The starting design is a 125-residue nanobody directed at a Paraburkholderia protein that contains an RNA polymerase alpha subunit C-terminal domain.

Target: MNGRVVEFERLESLGLPLRVENCLRSDGLWFIYELCERTEAELRTLRGMGDTSIRSIREALARRGLSLAQ

Starting nanobody: QVQLQESGGGLVQAGGSLRLSCAASGHISSIILTGWFRQAPGKEREFVGAINLATGRTSYADSVKDRFTISRDNAKNTVYLEMNNLKPEDTAVYYCAARLRIPLRGGRIVTYWYWGQGTQVTVSS

The two are predicted to dock like this:
């Protein structure tokens, strides 16, 4: 057991707003587990990644029982 | 450090087949996944498929699922992408990529993609 998200589950399955998804992909994030490795502070360094975007990410992860790294 | 050497790209007629190779060297114990991505002119890079090197499990993008196969030769530290029934829309630069597991100070572990140089695949109609 890898102890995290389902292996190979792709980022688009989270149903994020397209703008937010594109922002994450442009930073090289392809899988959900990659997103879960990031802290909020790390994500905020990306252009366009403000309070609304972070909220949508946290809500999408929470629907799966997941969270960002601390 | 890890090095990736891609090979096998070229020109092929529609309906044909091609096999790409990705040979890894250096600190290969840090590699958890090997993936194939592609980028066509004017488009964003897209996921093609990946293999977990510990388990052998594979995953593919829907657009290639029944036509492409990823396999490995552990003795050669090489991963292959076998592409069958190629179509003009498969034309792209194909990148081998390794997902590396990097321990940080304080016990936190992160992963990141290390990218090969890319190899051109052109499918003529």
């Amino acid at each position: 057991m890898n102890g995290r998200v389902v292996e190979f589950e792709r980022l688009e399955s989270l149903g994020l707003p397209l703008r937010v998804e594109n922002c994450l992909r442009s930073d090289g994030l392809w899988f959900i587990y990659e997103l879960c490795e990031r802290t909020e502070a790390e994500l905020r360094t990306l252009r366009g990644m403000g309070d609304t975007s972070i909220r949508s990410i946290r809500e999408a992860l929470a629907r799966r029982g997941l969270s960002l790294a601390q | 450090q890890v090095q990736l050497q891609e090979s096998g790209g070229g020109l092929v007629q529609a309906g044909g087949s091609l096999r790409l190779s990705c040979a890894a060297s250096g600190h290969i114990s840090s590699i958890i996944l090997t993936g194939w991505f592609r980028q066509a002119p004017g488009k964003e890079r897209e996921f093609v498929g990946a293999i977990n090197l510990a388990t052998g499990r594979t995953s593919y993008a829907d657009s290639v699922k029944d036509r492409f196969t990823i396999s490995r030769d552990n003795a050669k530290n090489t991963v292959y992408l076998e592409m069958n029934n190629l179509k003009p829309e498969d034309t792209a630069v194909y990148y081998c990529a390794a997902r590396l597991r990097i321990p940080l100070r304080g016990g936190r572990i992160v992963t990141y993609w290390y990218w090969g140089q890319g190899t051109q695949v052109t499918v003529s109609s």

All structures and binding effects described here are inferred by computation, not observed. Residues are numbered sequentially along each chain, without an antibody numbering scheme.

The nanobody covers an aromatic patch flanked by glutamates. Its L33 (CDR1) and A50, N52 and S59 (CDR2) pack against the target's F8, while N52 hydrogen-bonds to the target's E7 and R57 forms a salt bridge with it. Framework residues F37, R45 and F47 meet the target's W30, with F47 also reaching R10 and F31. From CDR3, R99, R108, T111 and W113 engage the target's helical glutamates E34, E37 and E42. Each mutant is compared with the parent sequence, the best design up to that point.

## Mutant 1: I32Y

The binder's I32, in CDR1, only grazes the target's Y33. After I32Y, the binder is predicted to lose affinity relative to the parent sequence. No reliable pose emerges, so contacts cannot explain the loss.

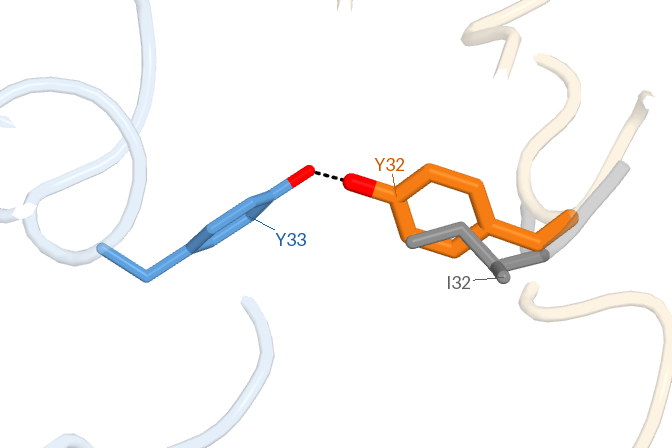
I32Y beside the target's Y33, with the old side chain gray, the new one orange and target residues blue. Here and below, any dashes link polar atoms that lie close in one sampled model; the text follows the consensus of the predictions, so the two can differ.

## Mutant 2: S59F+T111G

The binder's S59 rests on the target's F8, and T111 packs against the target's E37 and hydrogen-bonds to it through both backbone and side chain. This mutant ends up binding far worse in the model, with no dependable pose. Glycine removes a hydroxyl and loosens the loop, while phenylalanine may crowd F8; either could be responsible.

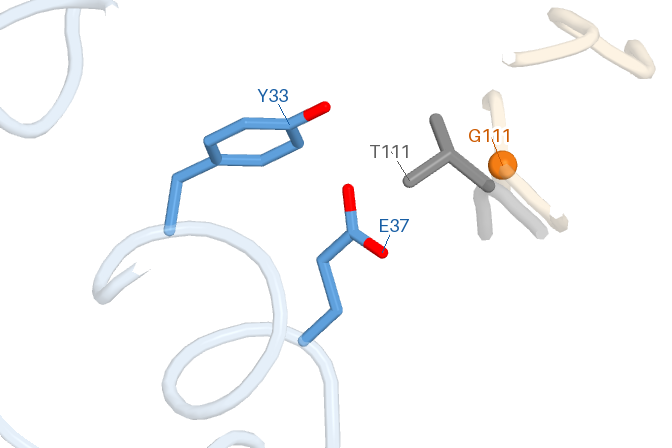
T111G, laid onto the earlier design's pose, with the target's Y33 and E37.

## Mutant 3: L33F+R57P

The binder's L33 packs on the target's F8, and R57 pairs with the target's E7. L33F+R57P is predicted to impair binding. The complex is too uncertain to read, but a larger ring at 33 may fit poorly, and proline may distort CDR2.

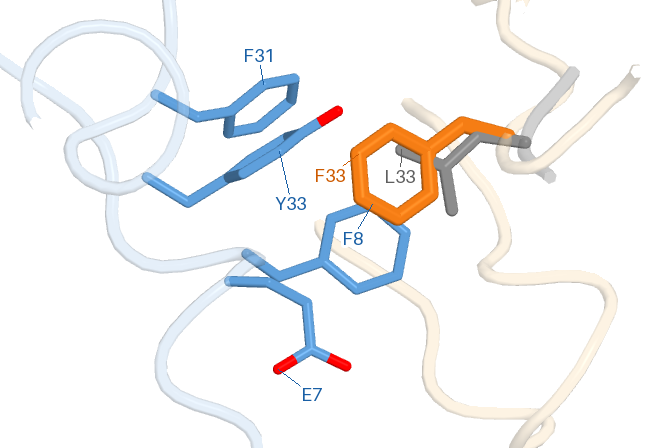
L33F with the target's E7, F8, F31 and Y33.

## Mutant 4: T55H

T55, in the binder's CDR2, makes only glancing contact with the target's E7. With T55H, the modelled association seems to deteriorate. The mutant has no well-defined pose, and the slight original contact offers little explanation.

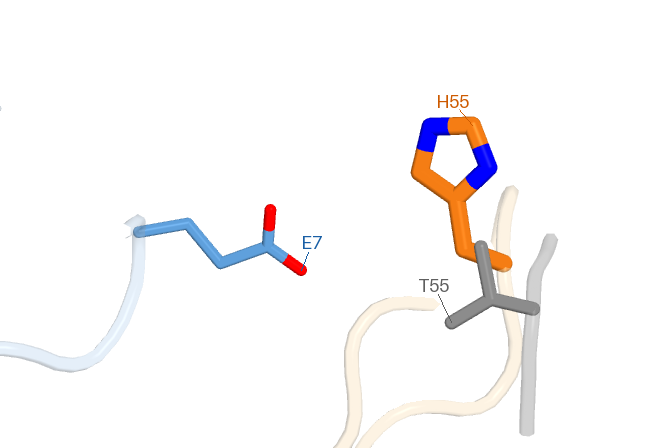
T55H beside the target's E7.

## Mutant 5: T55K+T111A

Here the binder's T55, at the edge of the target's E7, changes together with T111, which bonds to the target's E37. The computed result is a loss in affinity.

K55 forms a salt bridge with E7, and the binder's W113 gains packing on the target's E34. However, A111 scarcely reaches E37, and the binder's R108 loses its hydrogen bond to the E37 backbone. The weakened hold on E37 plausibly outweighs the new charge pair, although the mutations are not separated.

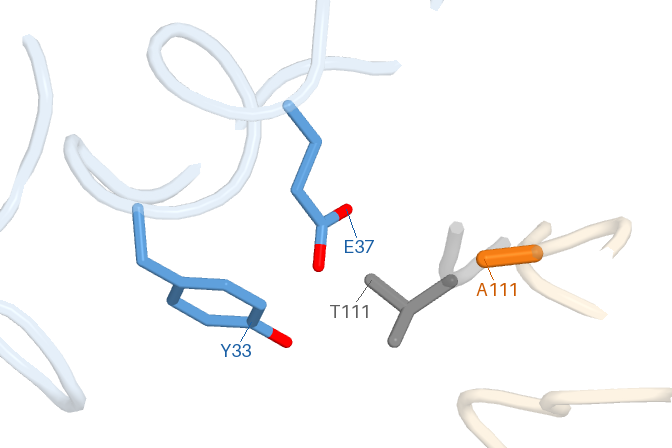
T111A with the target's Y33 and E37.

## Mutant 6: I51M+S59R

Both CDR2 residues lie by the target's F8, I51 brushing it and S59 packing against it. The binder ends up with far worse predicted binding and no trustworthy pose. Arginine may be too long for the space beside F8, though methionine could also contribute.

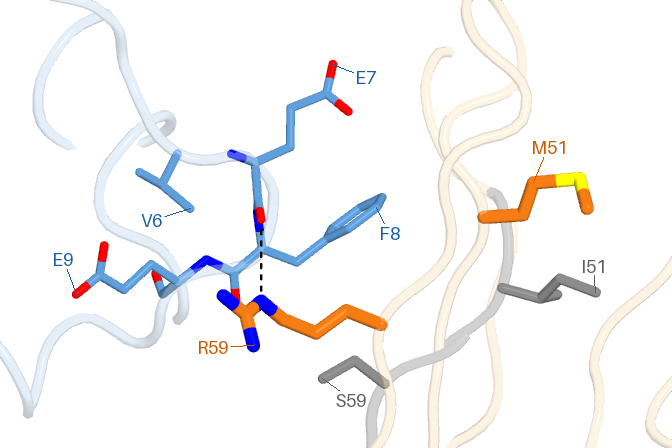
S59R and I51M with the target's V6, E7, F8 and E9.

## Mutant 7: A50S+T58L

The binder's A50 packs against the target's F8, which T58 touches only lightly. A50S+T58L is expected to impair binding severely, and no clear pose results. A hydroxyl may be unwelcome against the phenyl ring, or leucine may disturb the CDR2 strand.

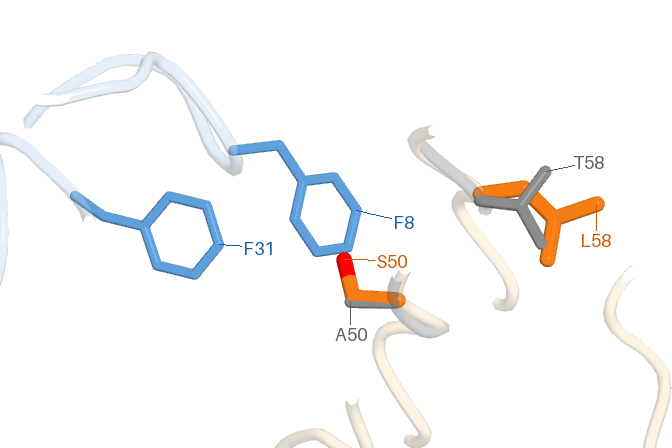
A50S and T58L, laid onto the earlier design's pose, with the target's F8 and F31.

## Mutant 8: R57V

The binder's R57 forms a salt bridge with the target's E7. With R57V, the predicted association seems to hold. V57 gives up the charge pair and packs on the target's F8, suggesting that nonpolar contact can compensate here. With no clear gain, the parent sequence keeps arginine.

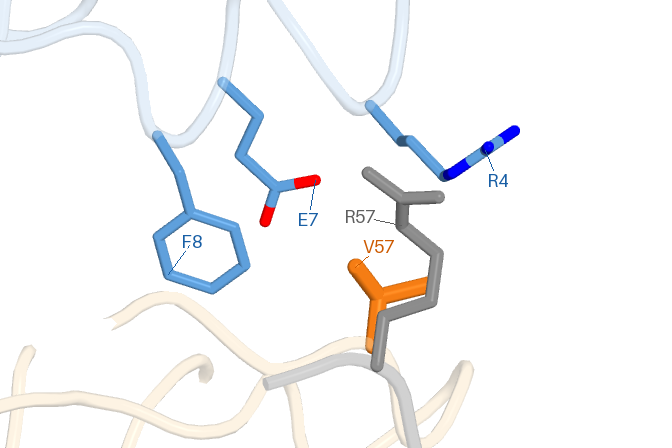
R57V with the target's R4, E7 and F8.

## Mutant 9: T58H+T111I

The binder's T58 skims the target's F8, while T111 is hydrogen-bonded to the target's E37. After these mutations, the binder is expected to show lower affinity. Its pose is uncertain. Isoleucine keeps threonine's branched shape without its hydroxyl, a possible cause that cannot be distinguished from the effect of H58.

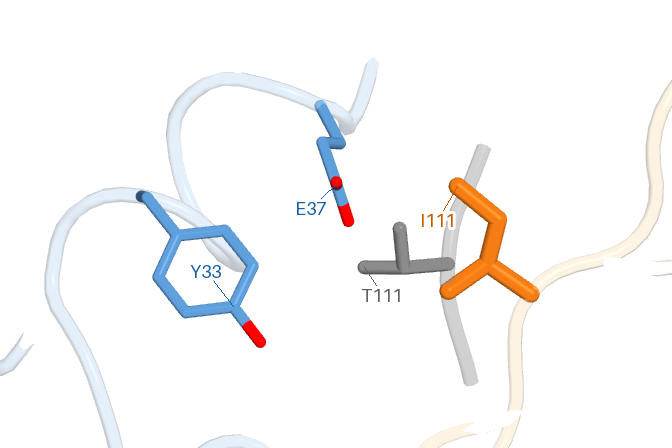
T111I with the target's Y33 and E37.

## Mutant 10: S59H

The binder's S59, against the target's F8, now changes alone. The mutant ends up binding worse in the model.

H59 still packs on F8, but across the interface the binder's R108 loses its bond to the backbone of the target's E37, and T111 loses its own backbone bond to that residue. A larger side chain at 59 may shift the whole nanobody, which would also fit the results with phenylalanine and arginine.

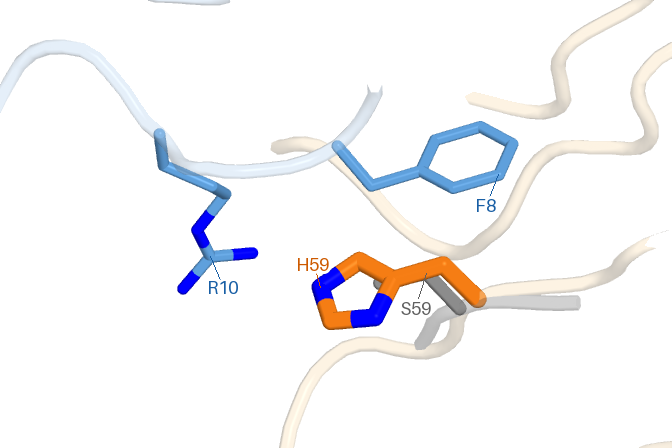
S59H with the target's F8 and R10.

## Mutant 11: S59Y+T111R

These mutations replace the binder's S59, on the target's F8, and T111, on the target's E37. Together they are predicted to impair binding greatly, leaving no credible pose. Although arginine complements glutamate in charge, it may not reproduce threonine's close fit, and tyrosine again adds bulk at 59.

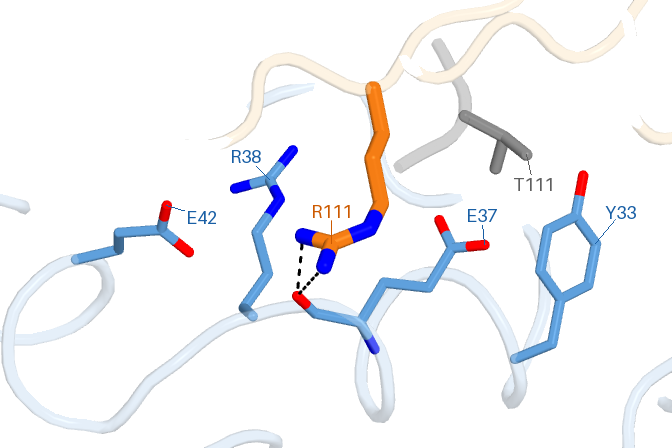
T111R with the target's Y33, E37, R38 and E42.

## Mutant 12: S30G

S30, in the binder's CDR1, has no persistent contact with the target. With S30G, the modelled association seems to improve, and this mutant becomes the parent sequence.

G30 makes no steady contact either. Elsewhere, the backbone of the binder's T111 gains a hydrogen bond to the target's R38, while F47 loses its packing on the target's W30. Glycine may let CDR1 settle differently, but the contacts give no direct explanation.

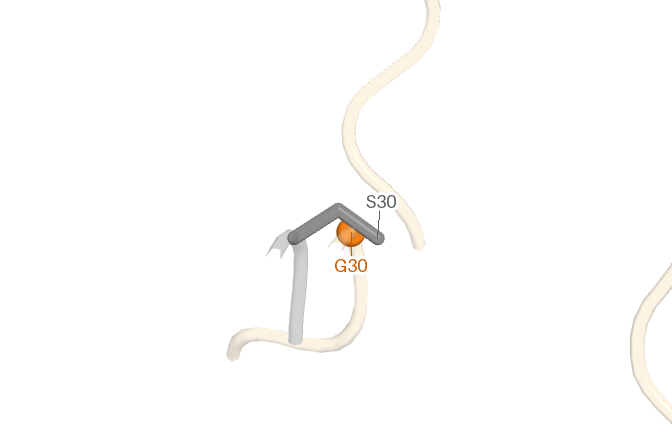
S30G, with no target residue near enough to be drawn.

## Mutant 13: R99N+I102V

In the parent sequence, CDR3's R99 packs on the target's E34, forms salt bridges with E34 and E37, and bonds to the G28 backbone. It also lies near the target's positively charged R38. The binder's I102 makes no lasting contact. After R99N+I102V, the binder shows a predicted gain in affinity, and both mutations are carried forward.

N99 hydrogen-bonds to the target's Y33, while V102 remains out of steady contact. The binder's L33 and T111 now pack on Y33, and F47 returns to the target's W30. Less repulsion from R38 and a closer fit around Y33 may repay the lost salt bridges, although a contribution from V102 cannot be excluded.

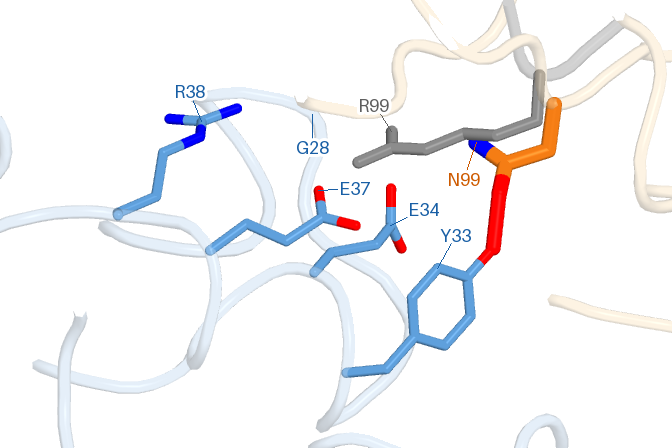
R99N with the target's G28, Y33, E34, E37 and R38.

## Mutant 14: I51F+N52D

The binder's I51 lightly touches the target's F8, and N52 hydrogen-bonds to the target's E7. This mutant ends up with far worse computed binding.

F51 has no steady target contact, and D52 packs on F8 without the bond to E7. The binder's V110 gains packing on the target's E37. Replacing a hydrogen-bond donor with a negative charge near glutamate is a likely cause, though F51 may also strain the fold.

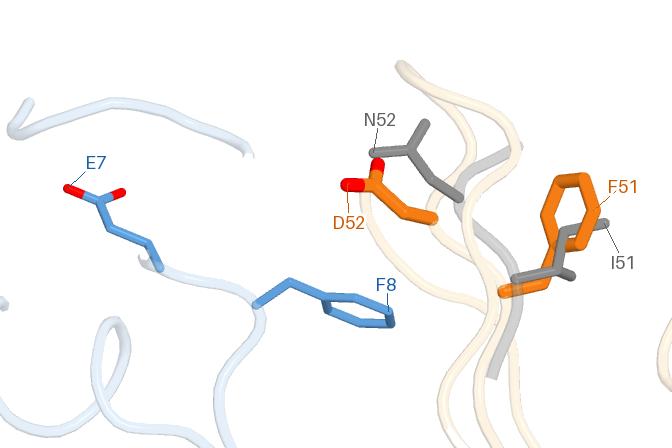
N52D and I51F with the target's E7 and F8.

## Mutant 15: T58Q+T111V

The binder's T58 borders the target's F8, and T111 now packs on the target's Y33 as well as bonding to E37. T58Q+T111V is predicted to impair binding sharply, and no reliable pose is found. Valine nearly matches threonine in shape, which points to the missing hydroxyl, but Q58 may share responsibility.

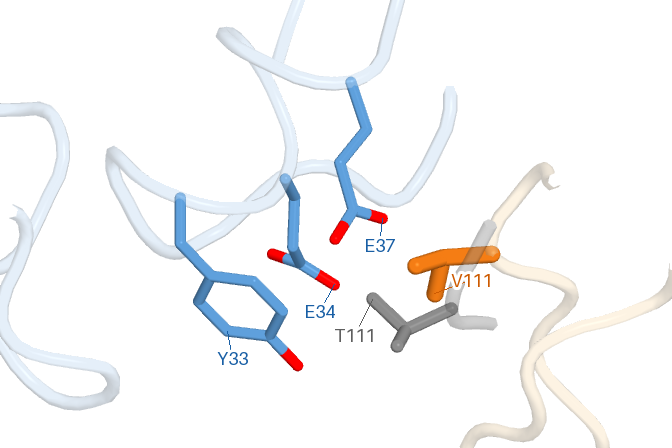
T111V with the target's Y33, E34 and E37.

## Mutant 16: I32Y+V110I

In the current parent sequence, I32 has no steady target contact, and CDR3's V110 just reaches the target's E37. With I32Y+V110I, the predicted association seems to improve, and both mutations are kept.

Y32 hydrogen-bonds to the target's E7 and packs on Y33, while the larger I110 packs against the target's R38. I32Y alone was unfavorable in the starting design, so its effect may depend on the intervening mutations or on I110. Alternatively, I110 may supply the gain.

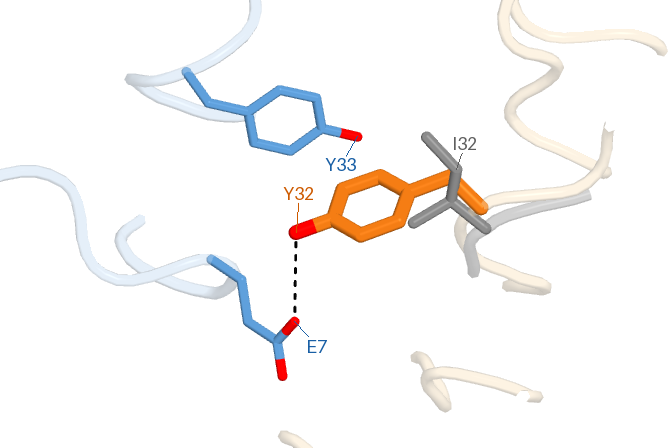
I32Y with the target's E7 and Y33.

## What the predictions favor

The best design carries S30G+I32Y+R99N+I102V+V110I. It is predicted to bind far better than the starting design, with moderate confidence in the modelled interface.

Final nanobody: QVQLQESGGGLVQAGGSLRLSCAASGHISGIYLTGWFRQAPGKEREFVGAINLATGRTSYADSVKDRFTISRDNAKNTVYLEMNNLKPEDTAVYYCAANLRVPLRGGRIITYWYWGQGTQVTVSS

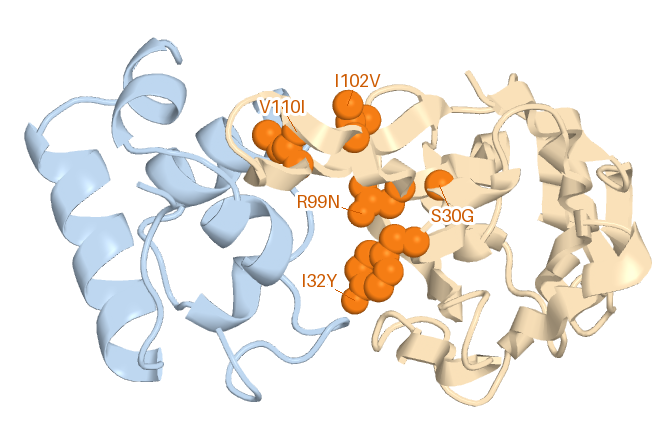
The final complex, with the target pale blue, the binder pale orange and side chains that differ from the start as orange spheres.

The predictions favor nonpolar cover for the target's F8, W30 and F31, supplied by the binder's L33, F37, F47 and W113, with small residues at 50 and 59 beside F8. The target's Y33 is surrounded by the binder's Y32, L33, N99 and T111, and R38 accepts packing from I110.

The target's glutamates appear to want well-placed hydrogen-bond donors: Y32 and N52 for E7, W113 for E34, and T111 for E37, with R108 holding the E37 backbone and pairing with E42. Positive charge alone is a poor guide, since valine serves about as well as arginine at 57, and the best design has a neutral residue at 99.

The clearest thing to avoid is bulk at the binder's position 59. On the evidence of paired mutations only, the predictions also discourage replacing T111, putting an acid at 52, and enlarging residues 51 or 58.